# An antibody Fv against a putative pterin-4-alpha-carbinolamine dehydratase

A serine at the start of a helix marks this site on the target, a putative pterin-4-alpha-carbinolamine dehydratase. An arginine-bearing loop leads into the helix, and strand residues lie alongside it. All structures here were modelled, and every statement about binding is a prediction from those models rather than a measurement.

Target: MSELAQERCVACRKSAPRVTSGDVAELKPQIPDWMLYEVGGIPRLERIFRFPDFKTALAFTVRVGDLAEAEEHHPMLVTEWGRVTVMWWTHAINGLHRNDFVMAAKTDQLAAEFAERSHDQMR

Starting Fv: VH: QVQLQESGPGLVQPSQSLSITCTVSGFSLTSYSVHWVRQSPGKGLEWLGVIYAKGHRFYNAAFISRLSISKDNSKSQVFFKMNSLQTNDTAIYFCVRSRSKDISLDYWGQGTLVTVSA VL: DVLMTQTPLSLPVSLGDQASISCRSSQTLLSSKGEYMLEWYLQKPGQSPKLLIYKASNRFSGVPDRFSGSGSGTDFTLKISRVEAADLGVYYCFQSYDLMQTFGGGTKLEIK

Structure prediction before any mutation:
Amino acid sequence: MSELAQERCVACRKSAPRVTSGDVAELKPQIPDWMLYEVGGIPRLERIFRFPDFKTALAFTVRVGDLAEAEEHHPMLVTEWGRVTVMWWTHAINGLHRNDFVMAAKTDQLAAEFAERSHDQMR
Amino acid sequence: QVQLQESGPGLVQPSQSLSITCTVSGFSLTSYSVHWVRQSPGKGLEWLGVIYAKGHRFYNAAFISRLSISKDNSKSQVFFKMNSLQTNDTAIYFCVRSRSKDISLDYWGQGTLVTVSA
Amino acid sequence: DVLMTQTPLSLPVSLGDQASISCRSSQTLLSSKGEYMLEWYLQKPGQSPKLLIYKASNRFSGVPDRFSGSGSGTDFTLKISRVEAADLGVYYCFQSYDLMQTFGGGTKLEIK
Repeated sequence: MSELAQERCVACRKSAPRVTSGDVAELKPQIPDWMLYEVGGIPRLERIFRFPDFKTALAFTVRVGDLAEAEEHHPMLVTEWGRVTVMWWTHAINGLHRNDFVMAAKTDQLAAEFAERSHDQMR
Repeated sequence: QVQLQESGPGLVQPSQSLSITCTVSGFSLTSYSVHWVRQSPGKGLEWLGVIYAKGHRFYNAAFISRLSISKDNSKSQVFFKMNSLQTNDTAIYFCVRSRSKDISLDYWGQGTLVTVSA
Repeated sequence: DVLMTQTPLSLPVSLGDQASISCRSSQTLLSSKGEYMLEWYLQKPGQSPKLLIYKASNRFSGVPDRFSGSGSGTDFTLKISRVEAADLGVYYCFQSYDLMQTFGGGTKLEIK
């Protein structure tokens, strides 16, 4: 479990600094399964999570939504049969903030807990 | 002694791919990032992208659809590939070292001129 | 993207003069760690750029103390207290605050 996953998001104003390339060098290795890339000038973190069906994918989507509400930091979510694409970036700064890395780590933890609960239910 | 040296094709025809190899010495690719920068009369210095010490990459958005950066740590080589070249891609291409934390472009290769013409 | 604007485009000097070069960014370069993510480079004719100043004011190893960088927020200055022939060339500022890194347009330091 990464230390980022235990961190709380902070309020982020339009003037908040974006993560630098040096910050990425330090933070990205803590969330190695997330892609970092830019769309329309806005960098984002993205990971695809896979599930056995649409019902399970939708349930995971709702859990990520609850996490986002609890931290007051919100993702883009794309739910399809058998997969959920989760994307983090900070709209207020049109870029990446430390919060986005925190939320990526929490999403990883949530996915691991979600998979563990599913296995227990099948026994 | 830190050194970076680019090796490229010199002349490329329009629509072809460009491949440049950067051979480094005096430091480990597992400890430093390598950036690619080009210089042209029309656009000056342009930052193209980076491969970090740990292997992840970030590209200039204008090039993301046609640019690939990779490396072989054991051979001390960084590879630059850009597809679909046009005449305005004529430039001197540099590989450049940076420290992981501070992102200072502290040592530059000598550069390799790439000319794109029919 | 962060736009970097250098002035002047050309700076004619006599050897021994003080020179001052300005760089302005379209947004603050102050990182979350309280550092200004701004560098200065010198490119002499026929050579690759060389790092002079990092984090707005720190001289890189081997750079003479006649070079000094200053500034904050969006406005940065490079000063050369006594220009020598070896200082002639094109000076570039560069920001690494944003993941999409950008250079200024350059300032050519040349003899009158």

Numbering is sequential along each chain. Antibody residues carry VH or VL, and residues without a prefix belong to the target.

At the outset, VH Tyr52 hydrogen-bonded to that serine, Ser21. VL Asp98 formed a salt bridge with Arg18, and VL Leu99 lay against Thr20, Ser21, Val24, Leu36 and Pro43. Each step was compared with the parent sequence, the best design up to that point.

## Step 1: VH I103E

VH I103E was predicted to improve binding and entered the parent sequence. Both side chains at this CDR-H3 position rested against Ser21 and Gly22, so the contacts did not explain the gain. A polar group may suit this small, polar patch better than a hydrocarbon.

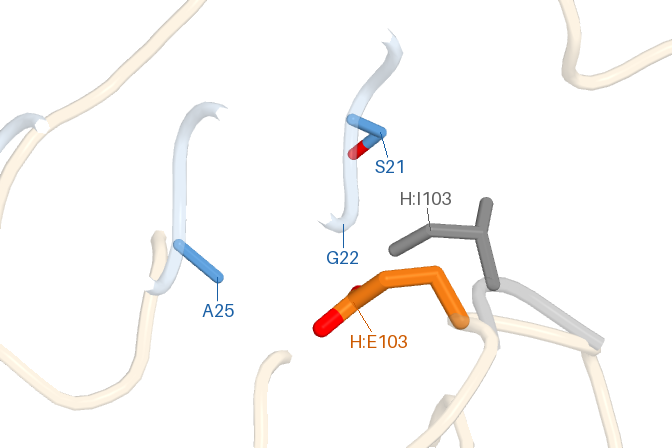
VH I103E near Ser21, Gly22 and Ala25, with the old side chain gray, the new one orange and target residues blue. Here and below, any dashes link polar atoms that lie close in one sampled model; the text follows the consensus of the predictions, so the two can differ.

## Step 2: VL S32Y + S96G + Y97D

VL S32Y + S96G + Y97D was expected to hurt badly and was discarded. VL Ser32 and VL Tyr97 had touched Pro17, the tyrosine also bonding to the Arg18 backbone, while VL Ser96 only grazed the target. The variant could not be placed reliably, and no single substitution could be blamed.

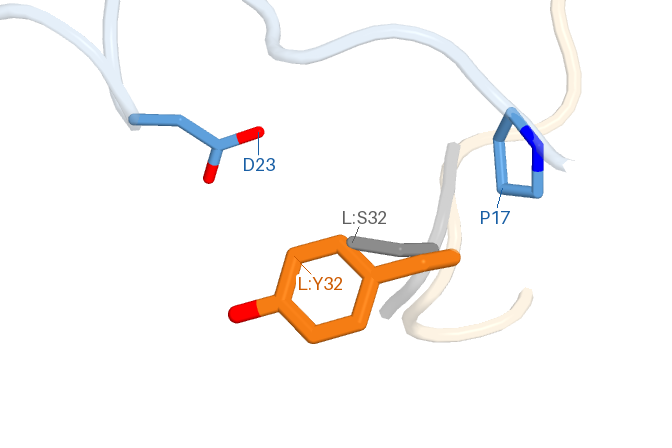
VL S32Y near Pro17 and Asp23, with the variant laid onto the earlier pose.

## Step 3: VH Y52W

The prediction for VH Y52W was harmful, so the parent sequence stayed. In CDR-H2, tryptophan kept the Ser21 hydrogen bond and the packing on Val24 and Ala25, and additionally reached Leu36. VL Leu99 lost Thr20, however, suggesting that the larger ring had a cost in these surroundings.

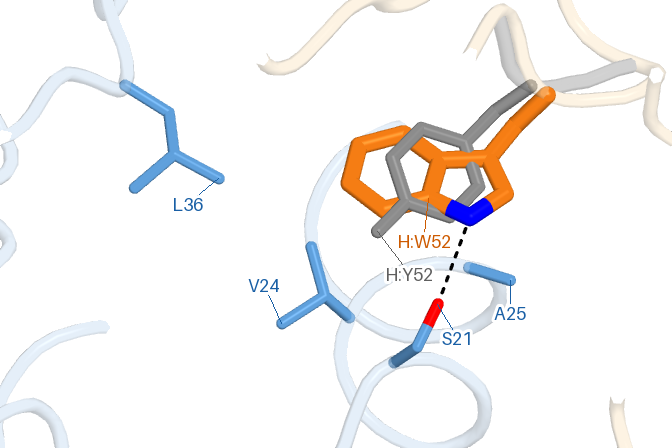
VH Y52W with Ser21, Val24, Ala25 and Leu36.

## Step 4: VL M100N

VL M100N was predicted to be harmless but offered no gain, and was not kept. Both residues at this CDR-L3 position merely brushed Glu38, which probably explains the tolerance. VL Leu99 lost its Ser21 contact with little apparent consequence.

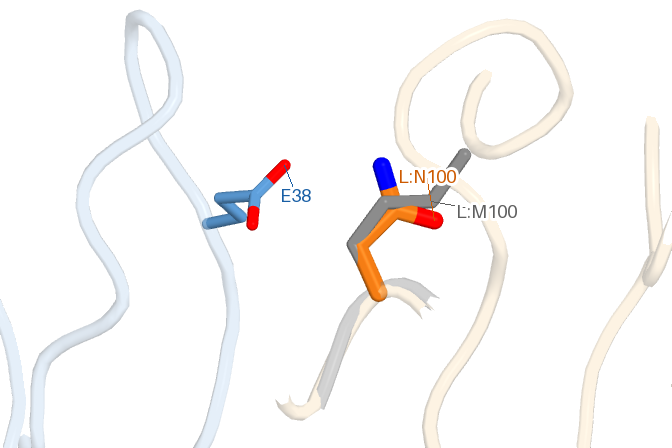
VL M100N beside Glu38.

## Step 5: VH E103Q

With VH E103Q, predicted binding was essentially unchanged, and glutamate stayed. Glutamine gave up packing on Gly22 but hydrogen-bonded to Ser21. Since a neutral amide did about as well as the acid, polarity probably mattered more than charge.

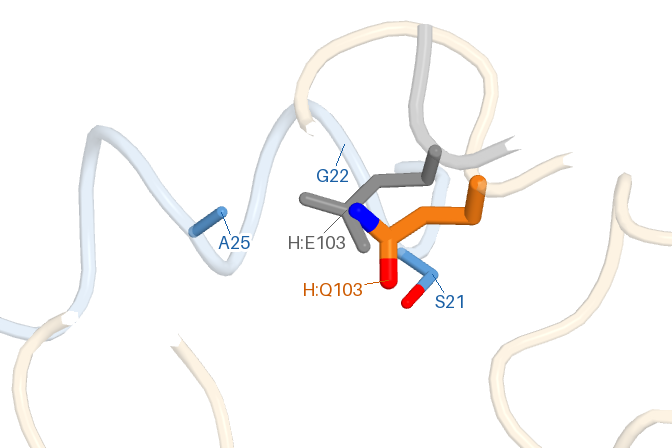
VH E103Q with Ser21, Gly22 and Ala25.

## Step 6: VL Y97S

VL Y97S was expected to help and joined the parent sequence. Serine surrendered the tyrosine's Pro17 packing and Arg18 backbone bond, only skimming Arg18, Val19 and Thr20. Meanwhile, VL Leu99 exchanged Thr20 and Ser21 for Val19, and VL Asp1 no longer sat near the like-charged Glu38. The smaller residue may have let VL settle more comfortably.

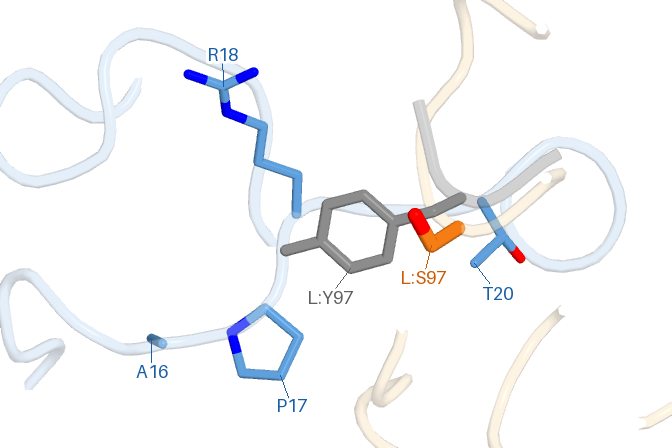
VL Y97S with Ala16, Pro17, Arg18 and Thr20.

## Step 7: VH H56M + VL L99S

VH H56M + VL L99S was predicted to impair binding severely and was dropped. VH His56 had lain on Lys28 and Pro29, and VL Leu99 on Val19, Val24, Leu36 and Pro43. No trustworthy pose emerged. Serine would cover that hydrophobic patch poorly, although losing the histidine ring may also have mattered.

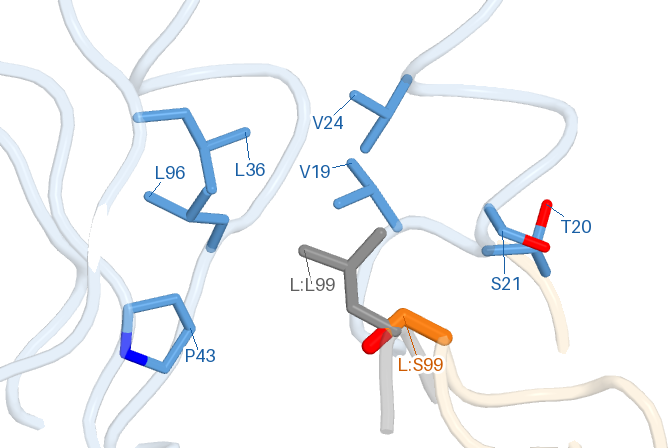
VL L99S with target residues including Val19, Val24, Leu36 and Pro43.

## Step 8: VH Y52F + VL L99F

VH Y52F + VL L99F was expected to hurt greatly and was rejected. Phenylalanine at VH 52 lacked the hydroxyl that could bond to Ser21, while at VL 99 it put a rigid ring where leucine had fitted. Either could have been responsible, and the modelled placement was too uncertain to tell.

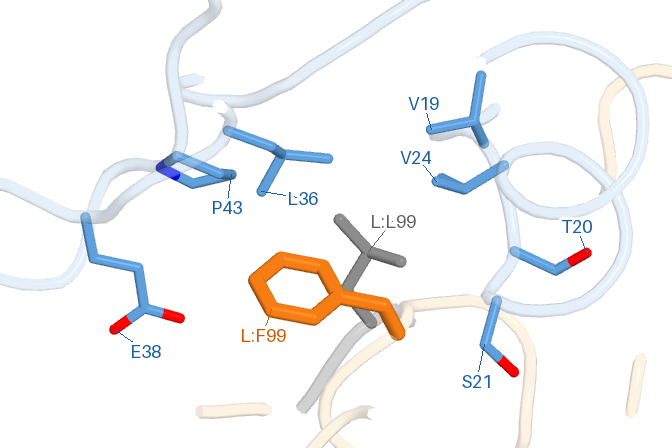
VL L99F with target residues including Val19, Val24, Leu36 and Pro43.

## Step 9: VL L30P + S32G + L99I

Predicted to be very harmful, VL L30P + S32G + L99I was set aside. VL Leu30 had grazed Pro17 and VL Ser32 had packed against it. Proline and glycine could have reshaped CDR-L1, while isoleucine moved the branch point of the side chain on the hydrophobic patch. Without a dependable pose, these remained conjectures.

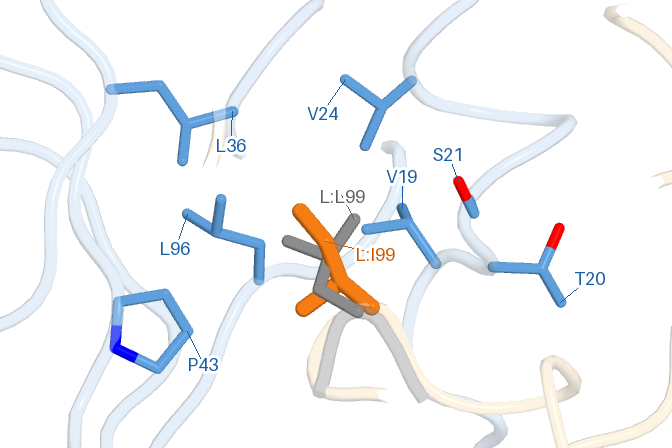
VL L99I with target residues including Val19, Val24, Leu36 and Pro43.

## Step 10: VH H56W + VH E103L + VL L99M

VH H56W + VH E103L + VL L99M was predicted to impair binding and was not adopted. All three replacements kept their predecessors' partners, and VL Gln101 even gained a hydrogen bond to Ser21, so the contacts did not account for the decline. Lost polarity at VH 103 was one possible cause.

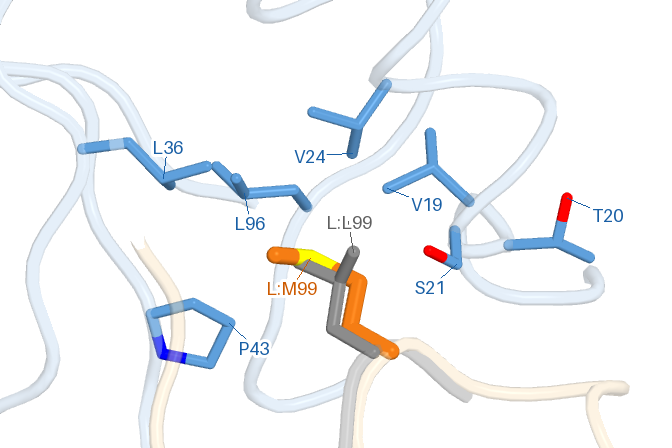
VL L99M with target residues including Val19, Val24, Leu36 and Pro43.

## Step 11: VH S33G

VH S33G was expected to hurt, and serine was retained. Neither residue at this CDR-H1 position touched the target steadily, yet CDR-H2 contacts shifted. VH Tyr52 traded Val24 for packing and a backbone bond at Gly22, and VH His56 gained Ala25. VH Lys54 lost Pro29, and VH Phe58 lost Leu36. The serine may have helped position the neighbouring loop.

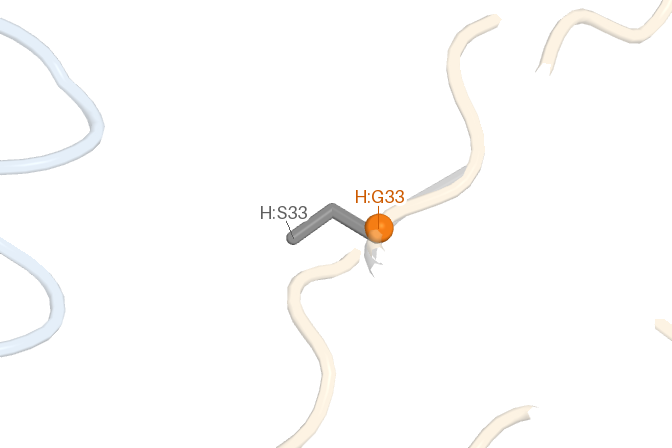
VH S33G with the old binder laid onto the new pose and no target residue close enough to draw.

## Step 12: VH Y52W + H56Y

VH Y52W + H56Y was predicted to be helpful, and both substitutions were carried forward. VH Trp52 bonded to the Ser21 backbone and added Leu36 to its packing, while VH Tyr56 touched Lys28 but not Pro29. VH Glu103 gained hydrogen bonds to Thr20 and the Gly22 backbone, and VL Leu99 regained Ser21. VH Lys54 lost Pro29, and both VH Phe58 and VL Leu99 lost Leu36.

Because Y52W alone had been predicted to hurt, the difference presumably came from VH Tyr56, the intervening VL Y97S, or their interplay with tryptophan.

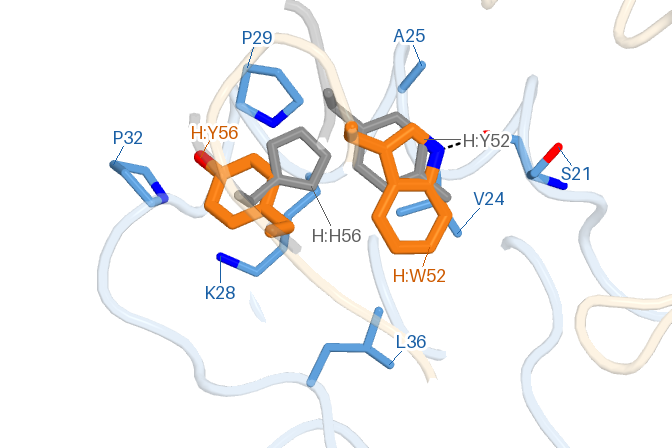
VH Y52W + H56Y with target residues including Ser21, Val24, Lys28 and Leu36.

## Step 13: VH E103L + VL S31T + VL S97H

VH E103L + VL S31T + VL S97H was expected to hurt severely and was abandoned. Leucine could not reproduce the glutamate's side-chain hydrogen bonds around Thr20, Ser21 and Gly22. The two VL serines had touched the target loop only lightly, and histidine restored bulk at VL 97. No credible pose was found, and the effects could not be separated.

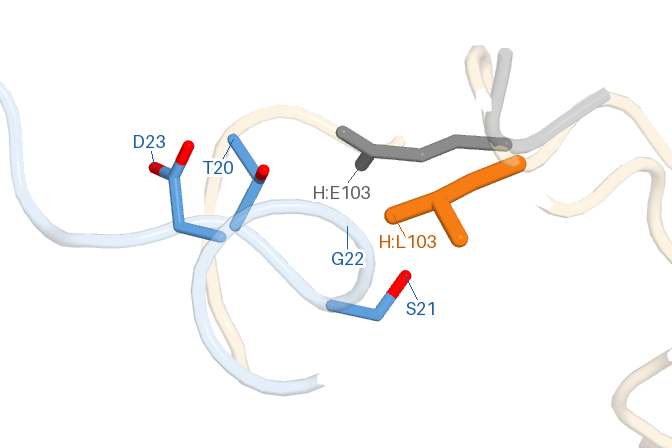
VH E103L near Thr20, Ser21, Gly22 and Asp23, with the variant laid onto the earlier pose.

## Step 14: VH F58W + VH S100K + VL S96N

VH F58W + VH S100K + VL S96N was predicted to improve binding and became the parent sequence. VH Phe58 had covered Glu38 and Pro43, and tryptophan extended this to Leu36 and Tyr37. VH Lys100 made no steady contact where serine had brushed Gly22 and Ala25, and VL Asn96 still only grazed Thr20.

VH Trp52 added a bond to Ser21, and VH Lys54 and VH Tyr56 recovered Pro29. VH Glu103 lost its Thr20 and Gly22 bonds, and VL Leu99 lost Ser21. Broader coverage of the strand was a plausible benefit, but F58W was never tested alone.

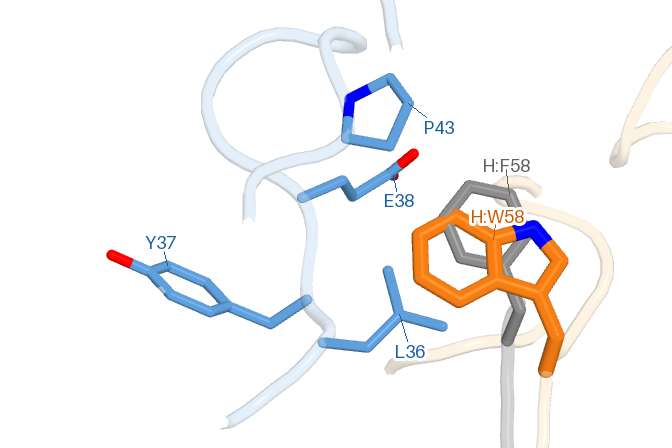
VH F58W with Leu36, Tyr37, Glu38 and Pro43.

## Step 15: VL S97Y + M100N

VL S97Y + M100N was predicted to be harmful and was not kept. Tyrosine recovered the Pro17 packing and Arg18 backbone bond, but VL Leu99 lost Val19. Neither residue at VL 100 engaged the target steadily. Together with steps 4 and 6, this pointed to the tyrosine, whose own contacts may have come at its neighbour's expense.

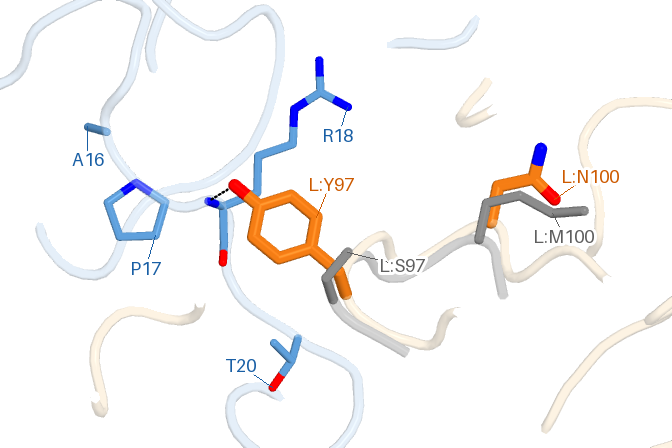
VL S97Y + M100N with Ala16, Pro17, Arg18 and Thr20.

## Step 16: VH Y56R + VL L99I

VH Y56R + VL L99I was predicted to impair binding sharply, leaving the parent sequence unchanged. Arginine replaced packing on Lys28 and Pro29 with packing and a backbone bond at Leu36, and brought its positive charge near Lys28. Isoleucine kept Val24 but lost Val19 and Pro43, and VH Glu103 lost its Ser21 bond. Repulsion and poorer packing could both have contributed.

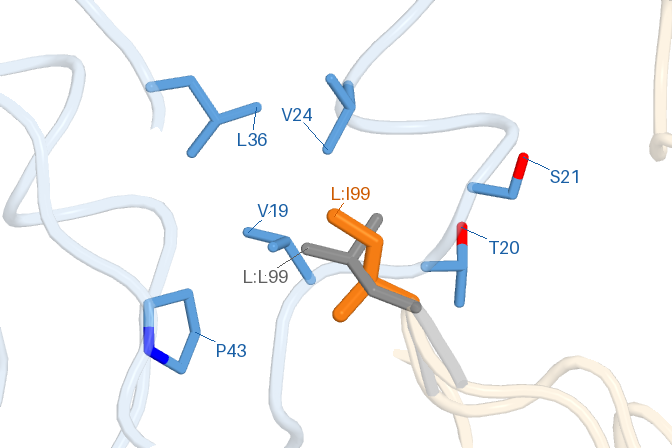
VL L99I with target residues including Val19, Val24, Leu36 and Pro43.

## The resulting design

The best design came from step 14, carrying VH Y52W + H56Y + F58W + S100K + I103E and VL S96N + Y97S. It had a confidently modelled interface and was predicted to bind far better than the starting Fv.

Final Fv: VH: QVQLQESGPGLVQPSQSLSITCTVSGFSLTSYSVHWVRQSPGKGLEWLGVIWAKGYRWYNAAFISRLSISKDNSKSQVFFKMNSLQTNDTAIYFCVRSRKKDESLDYWGQGTLVTVSA VL: DVLMTQTPLSLPVSLGDQASISCRSSQTLLSSKGEYMLEWYLQKPGQSPKLLIYKASNRFSGVPDRFSGSGSGTDFTLKISRVEAADLGVYYCFQNSDLMQTFGGGTKLEIK

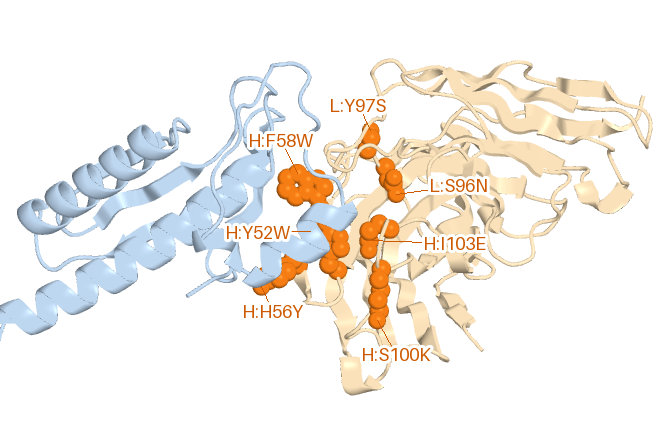
The final complex, with the target pale blue, the binder pale orange and side chains that differ from the start as orange spheres.

## What this target wants

The predictions favored aromatic side chains along CDR-H2. VH Trp52 bonded to Ser21 and covered Val24, Ala25 and Leu36, although it appeared in improved designs only alongside VH Tyr56 and VL Ser97. VH Tyr56 lay on Lys28 and Pro29, and VH Trp58 spanned Leu36 to Glu38 and Pro43.

They also favored a polar residue, glutamate or glutamine, at VH 103 beside Ser21. In CDR-L3, the preferred arrangement was a small residue at VL 97 and leucine at VL 99 against Val19, Val24 and Pro43. The salt bridge from VL Asp98 to Arg18 persisted, but its importance was untested.

The predictions argued against glycine at VH 33 and tyrosine at VL 97. Positive charge near Lys28, leucine at VH 103 and any replacement of VL Leu99 also looked worth avoiding, though each was tried only in combination with other substitutions.